# Editing a minibinder against an ArpU family transcriptional regulator

The target was an ArpU family transcriptional regulator.

Target sequence: MRLFEVIDPDRTAKNVADFLSGKGRYKYRGYPKLLEDEQVFGKVSSSGGDITGVHGSRHNWVEEVMIDKAHCREAISCVKDAINTCLPAQRTILKERYINGAKRGIVMQMVLIGGNDEYQDADIVARTRFAAALDKFVKARGCEDLIPPLQVWIQEWE

Starting binder: SARAYYKIVLAYYGTFADNEELRQIAKSYKLKAKELMKNNASDEEFKKLMRQLFAEIKEVKESQ

Computed backbone of the complex, before any changes:
């Protein structure tokens, strides 16, 4: 029996949108959460001015915070790098539509696409390209605990 | 629906952006799928096109 593995465009694209915007099942584990966590770890890390002192060298808490900060930054870099592999119009769609929450009509003007179907096509391509690039970076950098795979594959096509 | 088949081809075109051989295949099938949509092709014609696409993708991946 031959199995055909097919990318699911709708589920993949929805995962990307929800991950970047922090909605749905990514409300507490999407890109906005990573950015917020990095800021929190940054504040705690900068307040550890005793890292040269006796207390800092013996506290697993300070070392754990610095490790968590570095790991969170690495996950953020996966997202930024995946966006940066995309073409200029695709980067605009990803950043403005899904990260910044700009309205569809405004983003369509930014990328110079006047038709709804043409924009939808470009949007699907942008989100599927991002998902593929992100999955590769996440695997390569060991960030699967912070960023789950966004690509959805169907093993059989009917 | 014809749109559903076309979306799959678009998804491969996006997914294979960093593999030139696969990208060219996906681009070719994007044009073919759009022509089928324009001509109101049957569901069976779309299924045939999709099977051809999957076969070409498999052949390239086995050769790389």
């Amino acid at each position: 029996m031959r199995l055909f593995e097919v990318i699911d465009p709708d589920r993949t694209a929805k995962n990307v949108a929800d991950f970047l915007s922090g909605k749905g099942r990514y409300k507490y584990r999407g890109y906005p959460k990573l950015l917020e966590d990095e800021q929190v770890f940054g504040k705690v890390s900068s307040s550890g001015g005793d890292i040269t002192g006796v207390h800092g060298s013996r506290h697993n808490w300070v070392e754990e915070v610095m490790i968590d900060k570095a790991h969170c930054r690495e996950a953020i870099s996966c997202v930024k790098d995946a966006i940066n592999t995309c073409l200029p119009a695709q980067r605009t769609i990803l950043k403005e539509r899904y990260i910044n929450g700009a309205k569809r009509g405004i983003v369509m003007q930014m990328v110079l696409i006047g038709g709804n179907d043409e924009y939808q096509d470009a949007d699907i391509v942008a989100r599927t390209r991002f998902a593929a690039a992100l999955d590769k970076f996440v695997k390569a950098r060991g960030c699967e605990d912070l960023i789950p795979p966004l690509q959805v594959w169907i093993q059989e096509w009917e | 629906s014809a749109r559903a088949y076309y979306k799959i081809v678009l998804a491969y075109y996006g997914t294979f952006a960093d593999n030139e051989e696969l990208r060219q295949i996906a681009k070719s099938y994007k044009l073919k799928a759009k022509e089928l949509m324009k001509n109101n092709a049957s569901d069976e014609e779309f299924k045939k096109l999709m099977r051809q696409l999957f076969a070409e993708i498999k052949e390239v991946k086995e050769s790389q």

All structures and binding effects here are computational predictions, not experimental measurements.

## Leu10 to Met and Thr15 to Leu

With these two edits to the binder's first helix, affinity was estimated to be far lower than that of the starting design. Leu10 had rested against the target's Asp121, Ile124 and Val125, and Thr15 against its Trp153. The longer replacements may have fitted poorly, but the variant could not be placed reliably on the target. The start remained the working design.

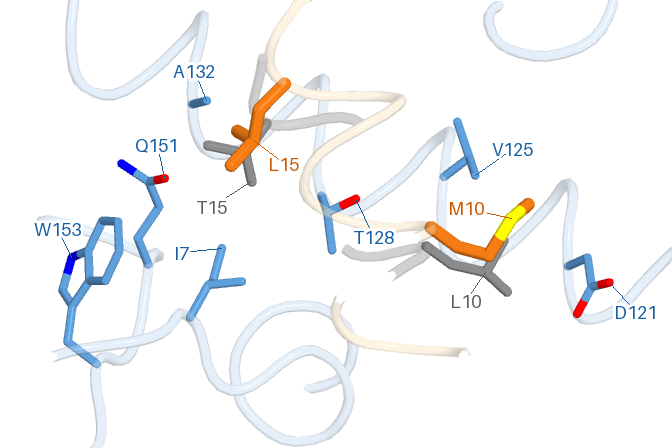
Leu10 to Met and Thr15 to Leu near the target's Val125 and Trp153, with old side chains gray, new ones orange and target residues blue. Throughout, dashed lines are the polar contacts of just the one model drawn; some don't hold up in repeat predictions, and the text doesn't count them.

## Arg3 to Tyr and Asn40 to Gly

Given these edits, the variant was expected to surpass the working design in binding. Arg3, in the first helix, had formed a hydrogen bond with the target's Gln120 and a salt bridge with its Asp121. Tyr3 instead lay against Gln120 and hydrogen-bonded to Asp121, plausibly because tyrosine offers both a broad ring and a polar tip.

The binder's Tyr6 also settled against that aspartate, and its Ile57 reached the target's Phe4, while Tyr12 lost the target's Trp153. Loop position 40 made no lasting contact either way, though glycine could have helped indirectly. Both edits were carried forward.

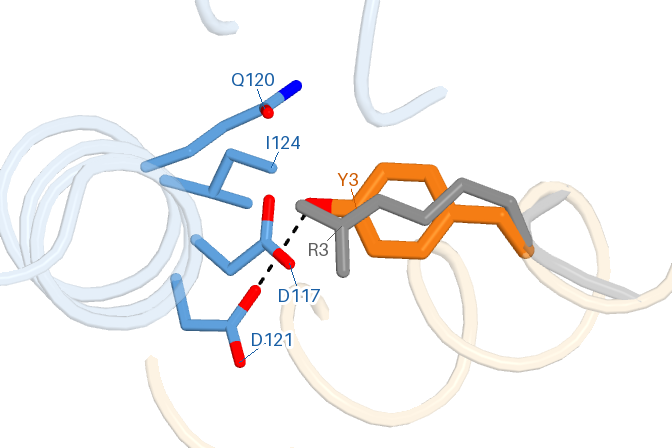
Arg3 to Tyr beside the target's Gln120, Asp121 and Ile124.

## Ile8 to Val, Tyr12 to Lys, Tyr13 to Arg and Lys47 to Gln

For predicted binding, these edits were strongly detrimental, and no dependable bound arrangement emerged. In the first helix, Ile8 had covered the target's Pro9 and Trp157, Tyr12 its Val6 and Ile7, and Tyr13 its Val125. Tyr12 had also hydrogen-bonded to the backbone of the target's Glu5, while Lys47, in the third helix, only grazed Trp157. Replacing rings with charged chains probably suited these nonpolar partners badly. The working design stayed.

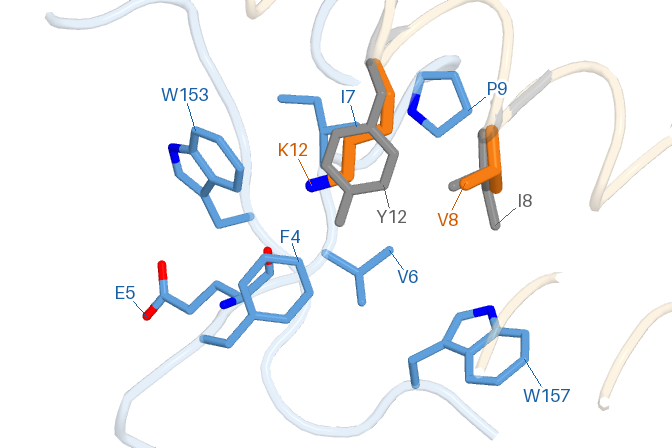
Tyr12 to Lys and Ile8 to Val, overlaid on the earlier pose, near the target's Val6, Ile7 and Pro9.

## Ala11 to Asn, Tyr12 to Val, Tyr13 to Met and Ile57 to Phe

The modelled interaction of this variant lost much of the working design's strength. Ala11 had nestled among the target's Ile7, Pro9 and Thr128, where a larger, polar asparagine may not fit. Both tyrosine rings went too, and the third helix gained bulk where Ile57 had met the target's Phe4. The resulting complex was too uncertain to interpret, and the edits were dropped.

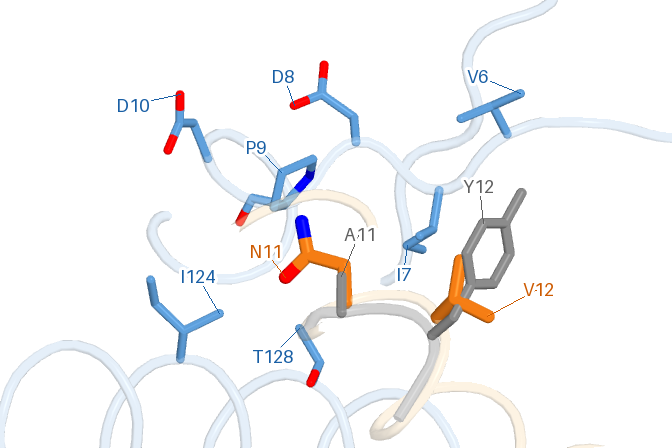
Ala11 to Asn and Tyr12 to Val, overlaid on the earlier pose, near the target's Ile7, Pro9 and Thr128.

## Tyr5 to Arg, Leu10 to Pro, Tyr13 to Lys and Lys47 to Thr

This variant's affinity was estimated to be far below the working design's, with no trustworthy placement on the target. Proline lacks the backbone hydrogen that a helix needs, so it may have distorted the first helix besides removing Leu10's packing. Tyr5 and Tyr13 also gave up rings that had touched the target's Trp157 and Val125. No single edit could be blamed, and none was kept.

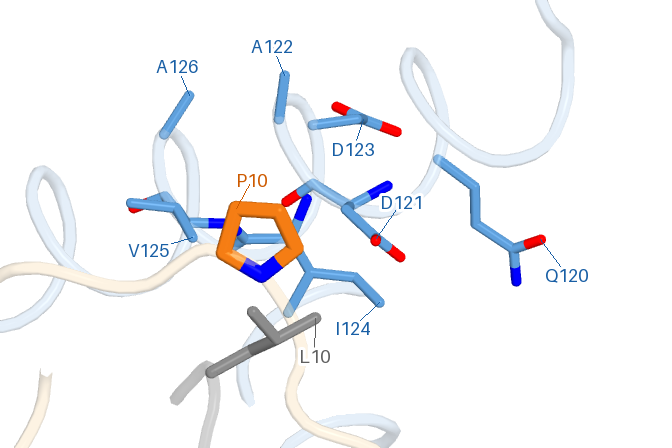
Leu10 to Pro, overlaid on the earlier pose, facing the target's Asp121, Ile124 and Val125.

## Tyr12 to His, Phe16 to Tyr, Glu20 to Pro and Ala55 to Ser

With these edits, the variant was expected to bind better than the working design. His12 kept a ring against the target's Val6 and Ile7, and its backbone hydrogen-bond partner became Ile7 instead of Glu5. In the third helix, Ser55 added a hydroxyl that hydrogen-bonded to the target's Arg2. Tyr16 merely brushed the target's Trp153, and Pro20, in the second helix, made no lasting contact.

Elsewhere, the binder's Thr15 met the target's Ile7, Lys61 paired with the target's Glu5, and Asp18 switched its salt bridge from the target's Lys136 to Arg129. Ile57 lost the target's Phe4. The new polar contacts may explain the gain, though no edit was isolated. All four joined the working design.

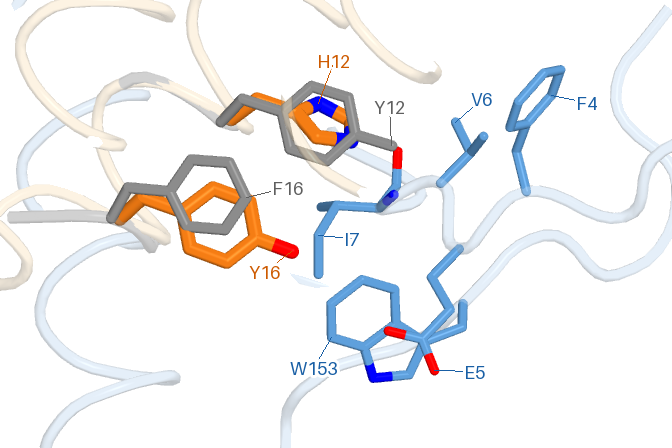
Tyr12 to His and Phe16 to Tyr near the target's Val6, Ile7 and Trp153.

## Gly14 to Ser and Asp18 to Asn

These edits were predicted to be highly detrimental to binding, leaving the binder's position unresolved. Gly14, in the first helix, had skimmed the target's Val125, Thr128 and Arg129, perhaps with little room for a side chain. In the following loop, neutral asparagine could not reproduce Asp18's salt bridge with that arginine. Neither edit was kept.

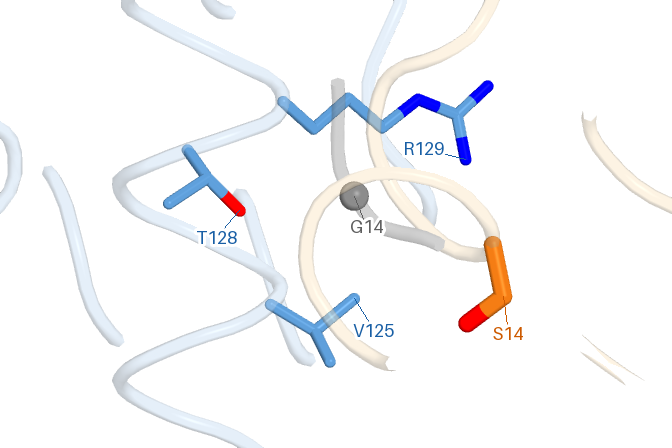
Gly14 to Ser, overlaid on the earlier pose, beside the target's Val125, Thr128 and Arg129.

## Lys7 to Ala and Tyr16 to Arg

This variant's computed interaction lost a great deal of strength against the working design. Lys7, in the first helix, had laid its carbon chain on the target's Pro9 and Ile124 while its charged tip paired with Asp10. Alanine has neither the reach nor the charge, although Arg16 may also have hurt. No convincing complex formed in the prediction, and the pair was discarded.

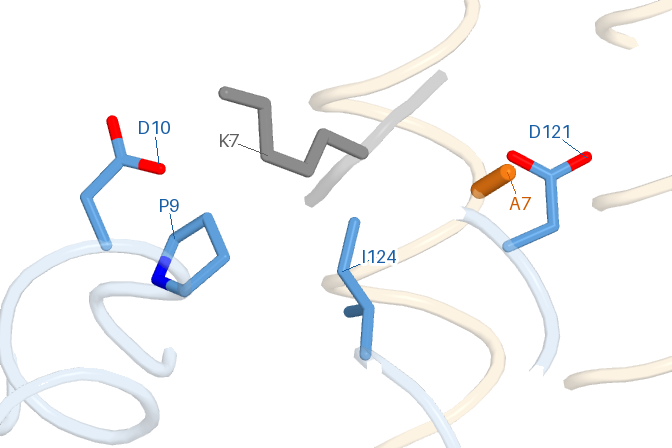
Lys7 to Ala, overlaid on the earlier pose, near the target's Pro9, Asp10 and Ile124.

## Gly14 to Met and Thr15 to Phe

Affinity after these edits was estimated to be much lower than the working design's. Two small residues became bulky where the first helix passed the target's Val125, Thr128 and Ile7. Crowding is a reasonable guess, though the variant could not be positioned well enough to show it. The working design was unchanged.

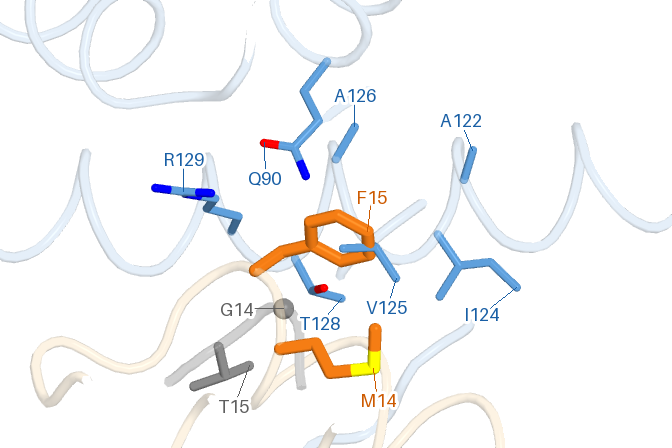
Thr15 to Phe and Gly14 to Met, overlaid on the earlier pose, near the target's Val125, Thr128 and Arg129.

## Lys7 to Leu and Phe54 to Tyr

Given this pair, the variant was expected to fall far short of the working design in binding. Leu7 still touched the target's Pro9 and Ile124 but could not pair with Asp10. In the third helix, Phe54 had spanned the target's Phe4, Val6 and Trp157, whereas Tyr54 held only Phe4, suggesting that a hydroxyl was unwelcome in this nonpolar cluster. The binder's Met50 also lost Trp157, and Lys61 lost its salt bridge. Both edits were left behind.

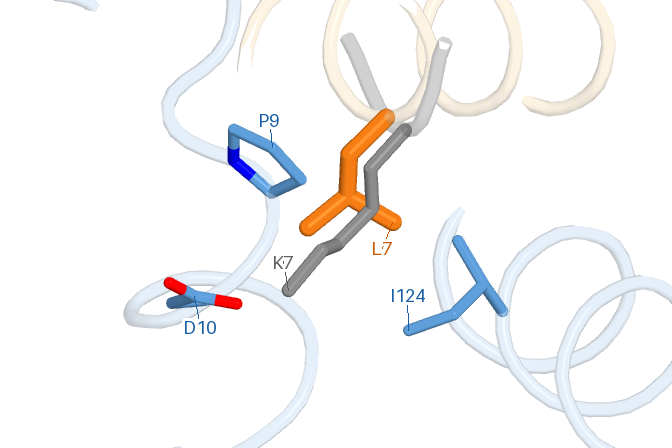
Lys7 to Leu beside the target's Pro9, Asp10 and Ile124.

## His12 to Ile and Thr15 to Val

As far as predicted binding went, these edits were very detrimental. Ile12, with no ring or polar group, barely reached the target's Val6 and Ile7 and lost the backbone hydrogen bond. Val15 kept threonine's contact with the target's Ile7, making position 12 the likelier cause. Farther off, the binder's Tyr3 let go of the target's Gln120 and Asp121. The working design stood.

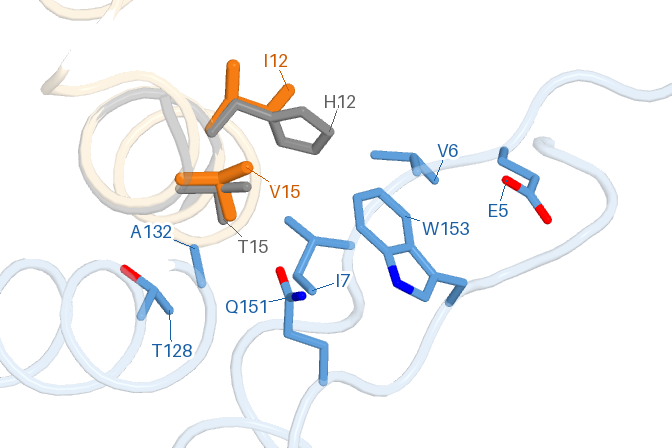
Thr15 to Val and His12 to Ile near the target's Val6, Ile7 and Trp153.

## Thr15 to Ala, Lys30 to Ala, Ala33 to Val and Ser55 to Ala

The modelled interaction lost strength against the working design. Ala15 only grazed the target's Ile7 and nearby residues, and Ala55 could not hydrogen-bond to its Arg2. Positions 30 and 33, in the second helix, had no lasting target contact. The binder's Ala11 gained packing and a backbone hydrogen bond with the target's Thr128, but this apparently did not offset the losses, which included Asp18's salt bridge. Nothing was carried forward.

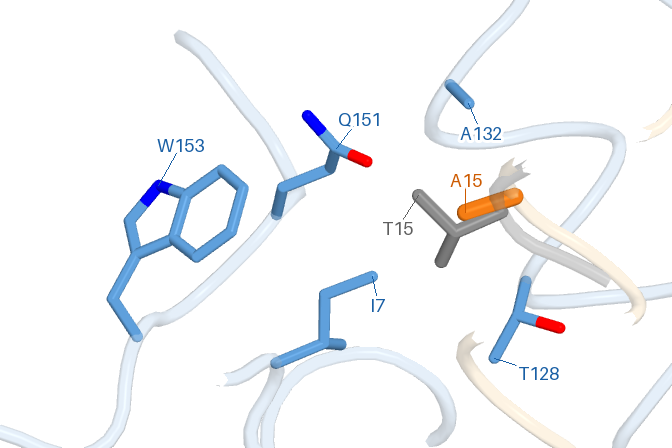
Thr15 to Ala among the target's Ile7, Thr128 and Ala132.

## Tyr16 to Ile, Asp18 to Asn, Lys47 to Gln and Ser55 to Asp

This variant's estimated affinity lay far below the working design's. Asn18 touched the target's Arg129 and hydrogen-bonded to its Thr85 backbone, but the salt bridge was gone. Ile16 lost its light touch on the target's Trp153, and Gln47 only skimmed Trp157, where lysine had packed. Asp55 made no lasting contact, although its charge might seem suited to the target's Arg2. These edits were set aside.

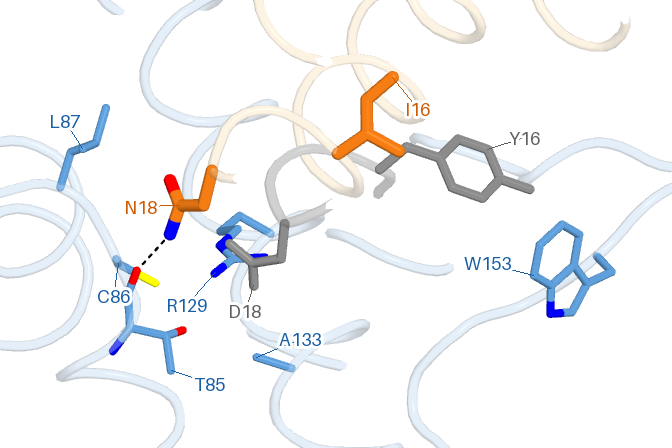
Asp18 to Asn and Tyr16 to Ile near the target's Thr85, Arg129 and Trp153.

## Lys7 to Pro, Ile8 to Val, Gly14 to Asp and Ser55 to Thr

With these edits, the variant was expected to bind far less well than the working design, and its placement was unreliable. Pro7 removed the charge that had paired with the target's Asp10 and may have bent the first helix. Val8 offered less surface to the target's Pro9, Asp14 filled a seemingly tight spot, and Thr55 altered the hydrogen-bond partner of the target's Arg2. None was retained.

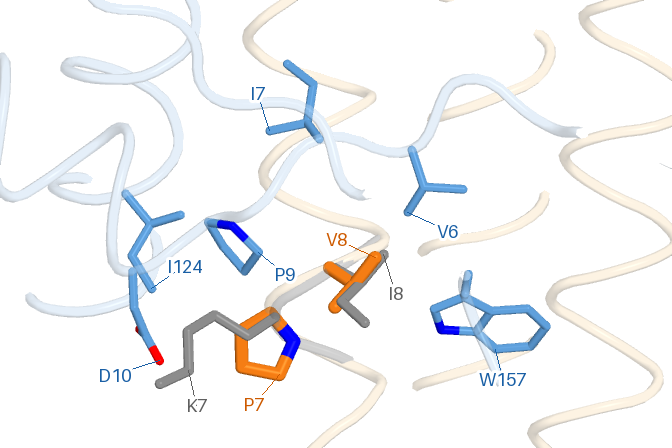
Lys7 to Pro and Ile8 to Val, overlaid on the earlier pose, near the target's Pro9, Asp10 and Ile124.

## Thr15 to Ala, Ala17 to Gly, Lys27 to Glu and Ser55 to Ala

In the prediction, this combination was strongly detrimental to binding. Ala15 again loosened the contact with the target's Ile7, and Ala55 again lost the hydrogen bond to its Arg2. In the loop, Gly17 lacked the methyl group that had rested on the target's Arg129. Glu27, in the second helix, made no lasting contact. Several small losses may have added up, and the working design remained.

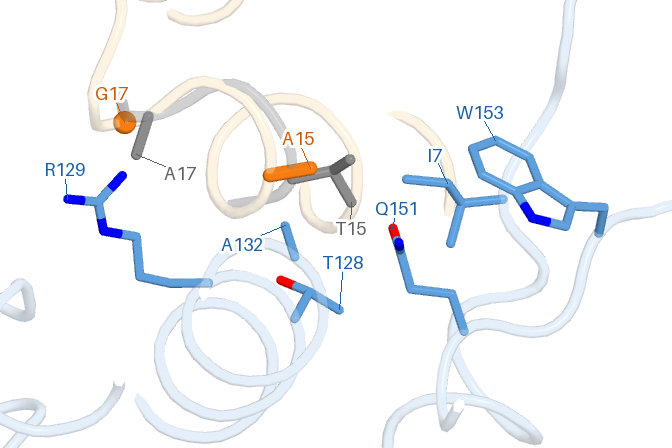
Thr15 to Ala and Ala17 to Gly near the target's Ile7, Thr128 and Arg129.

## Ala4 to Gly, Thr15 to Ala, Lys27 to Glu and Glu59 to Ala

This variant's computed interaction was much weaker than the working design's. Ala15 once more only brushed the target's Ile7, and the binder's Asp18 lost the target's Arg129. The other edited positions had no lasting target contact, so the interface does not fully explain the size of the drop. Gly4 may have destabilized the first helix. The variant was not kept.

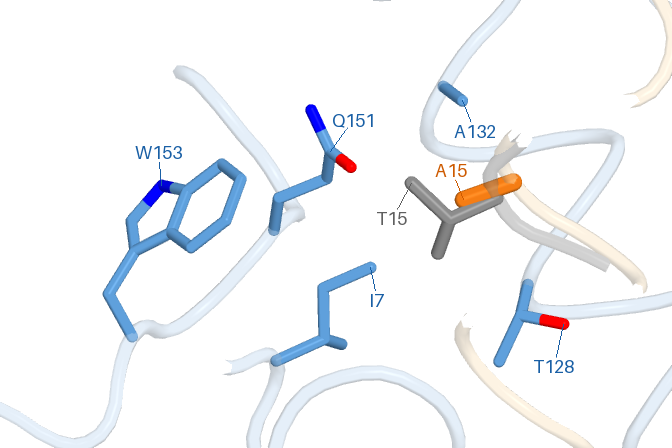
Thr15 to Ala near the target's Ile7, Thr128 and Gln151.

## The resulting design

The best design overall carried Arg3 to Tyr, Tyr12 to His, Phe16 to Tyr, Glu20 to Pro, Asn40 to Gly and Ala55 to Ser. It was predicted to bind far better than the start, with a confidently modelled interface.

Final binder: SAYAYYKIVLAHYGTYADNPELRQIAKSYKLKAKELMKNGASDEEFKKLMRQLFSEIKEVKESQ

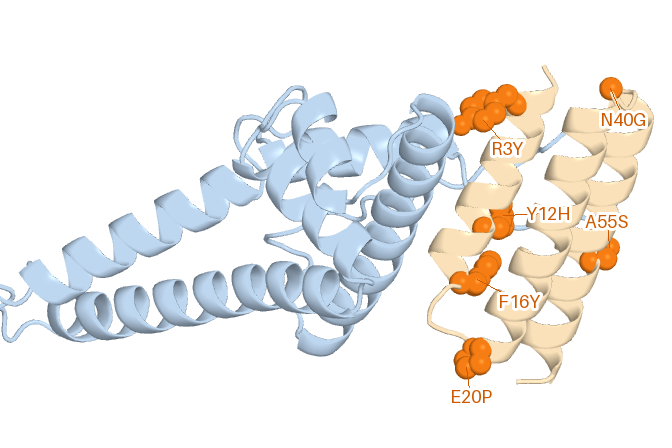
The final complex, with the target pale blue, the binder pale orange and side chains differing from the start as orange spheres.

## What this target wants from a binder

The predictions favored a closely fitting first helix, though edits always came in groups, so each position's preference is an inference. Binder Tyr3 and Tyr6 supplied rings and hydroxyls to the target's Asp121. Lys7 offered a long chain and a positive charge to the target's Pro9 and Asp10. Ile8, Leu10 and Tyr13 covered nonpolar surface at the target's Pro9, Ile124 and Val125. Position 12 suited a ring able to hydrogen-bond to the target's backbone, while small Ala11 and Gly14 and modest Thr15 apparently allowed a close approach.

Beyond that helix, the predictions favored Ala17 and negatively charged Asp18 beside the target's Arg129. On the third helix, they favored nonpolar Phe54 against the target's Phe4, Val6 and Trp157, Ser55's hydroxyl near its Arg2, and positively charged Lys61 near its Glu5.

They argued against proline within the first helix, added bulk at binder positions 11 and 14, enlarging or trimming Thr15, losing the rings at 12 and 13, and removing the charges of Lys7 and Asp18.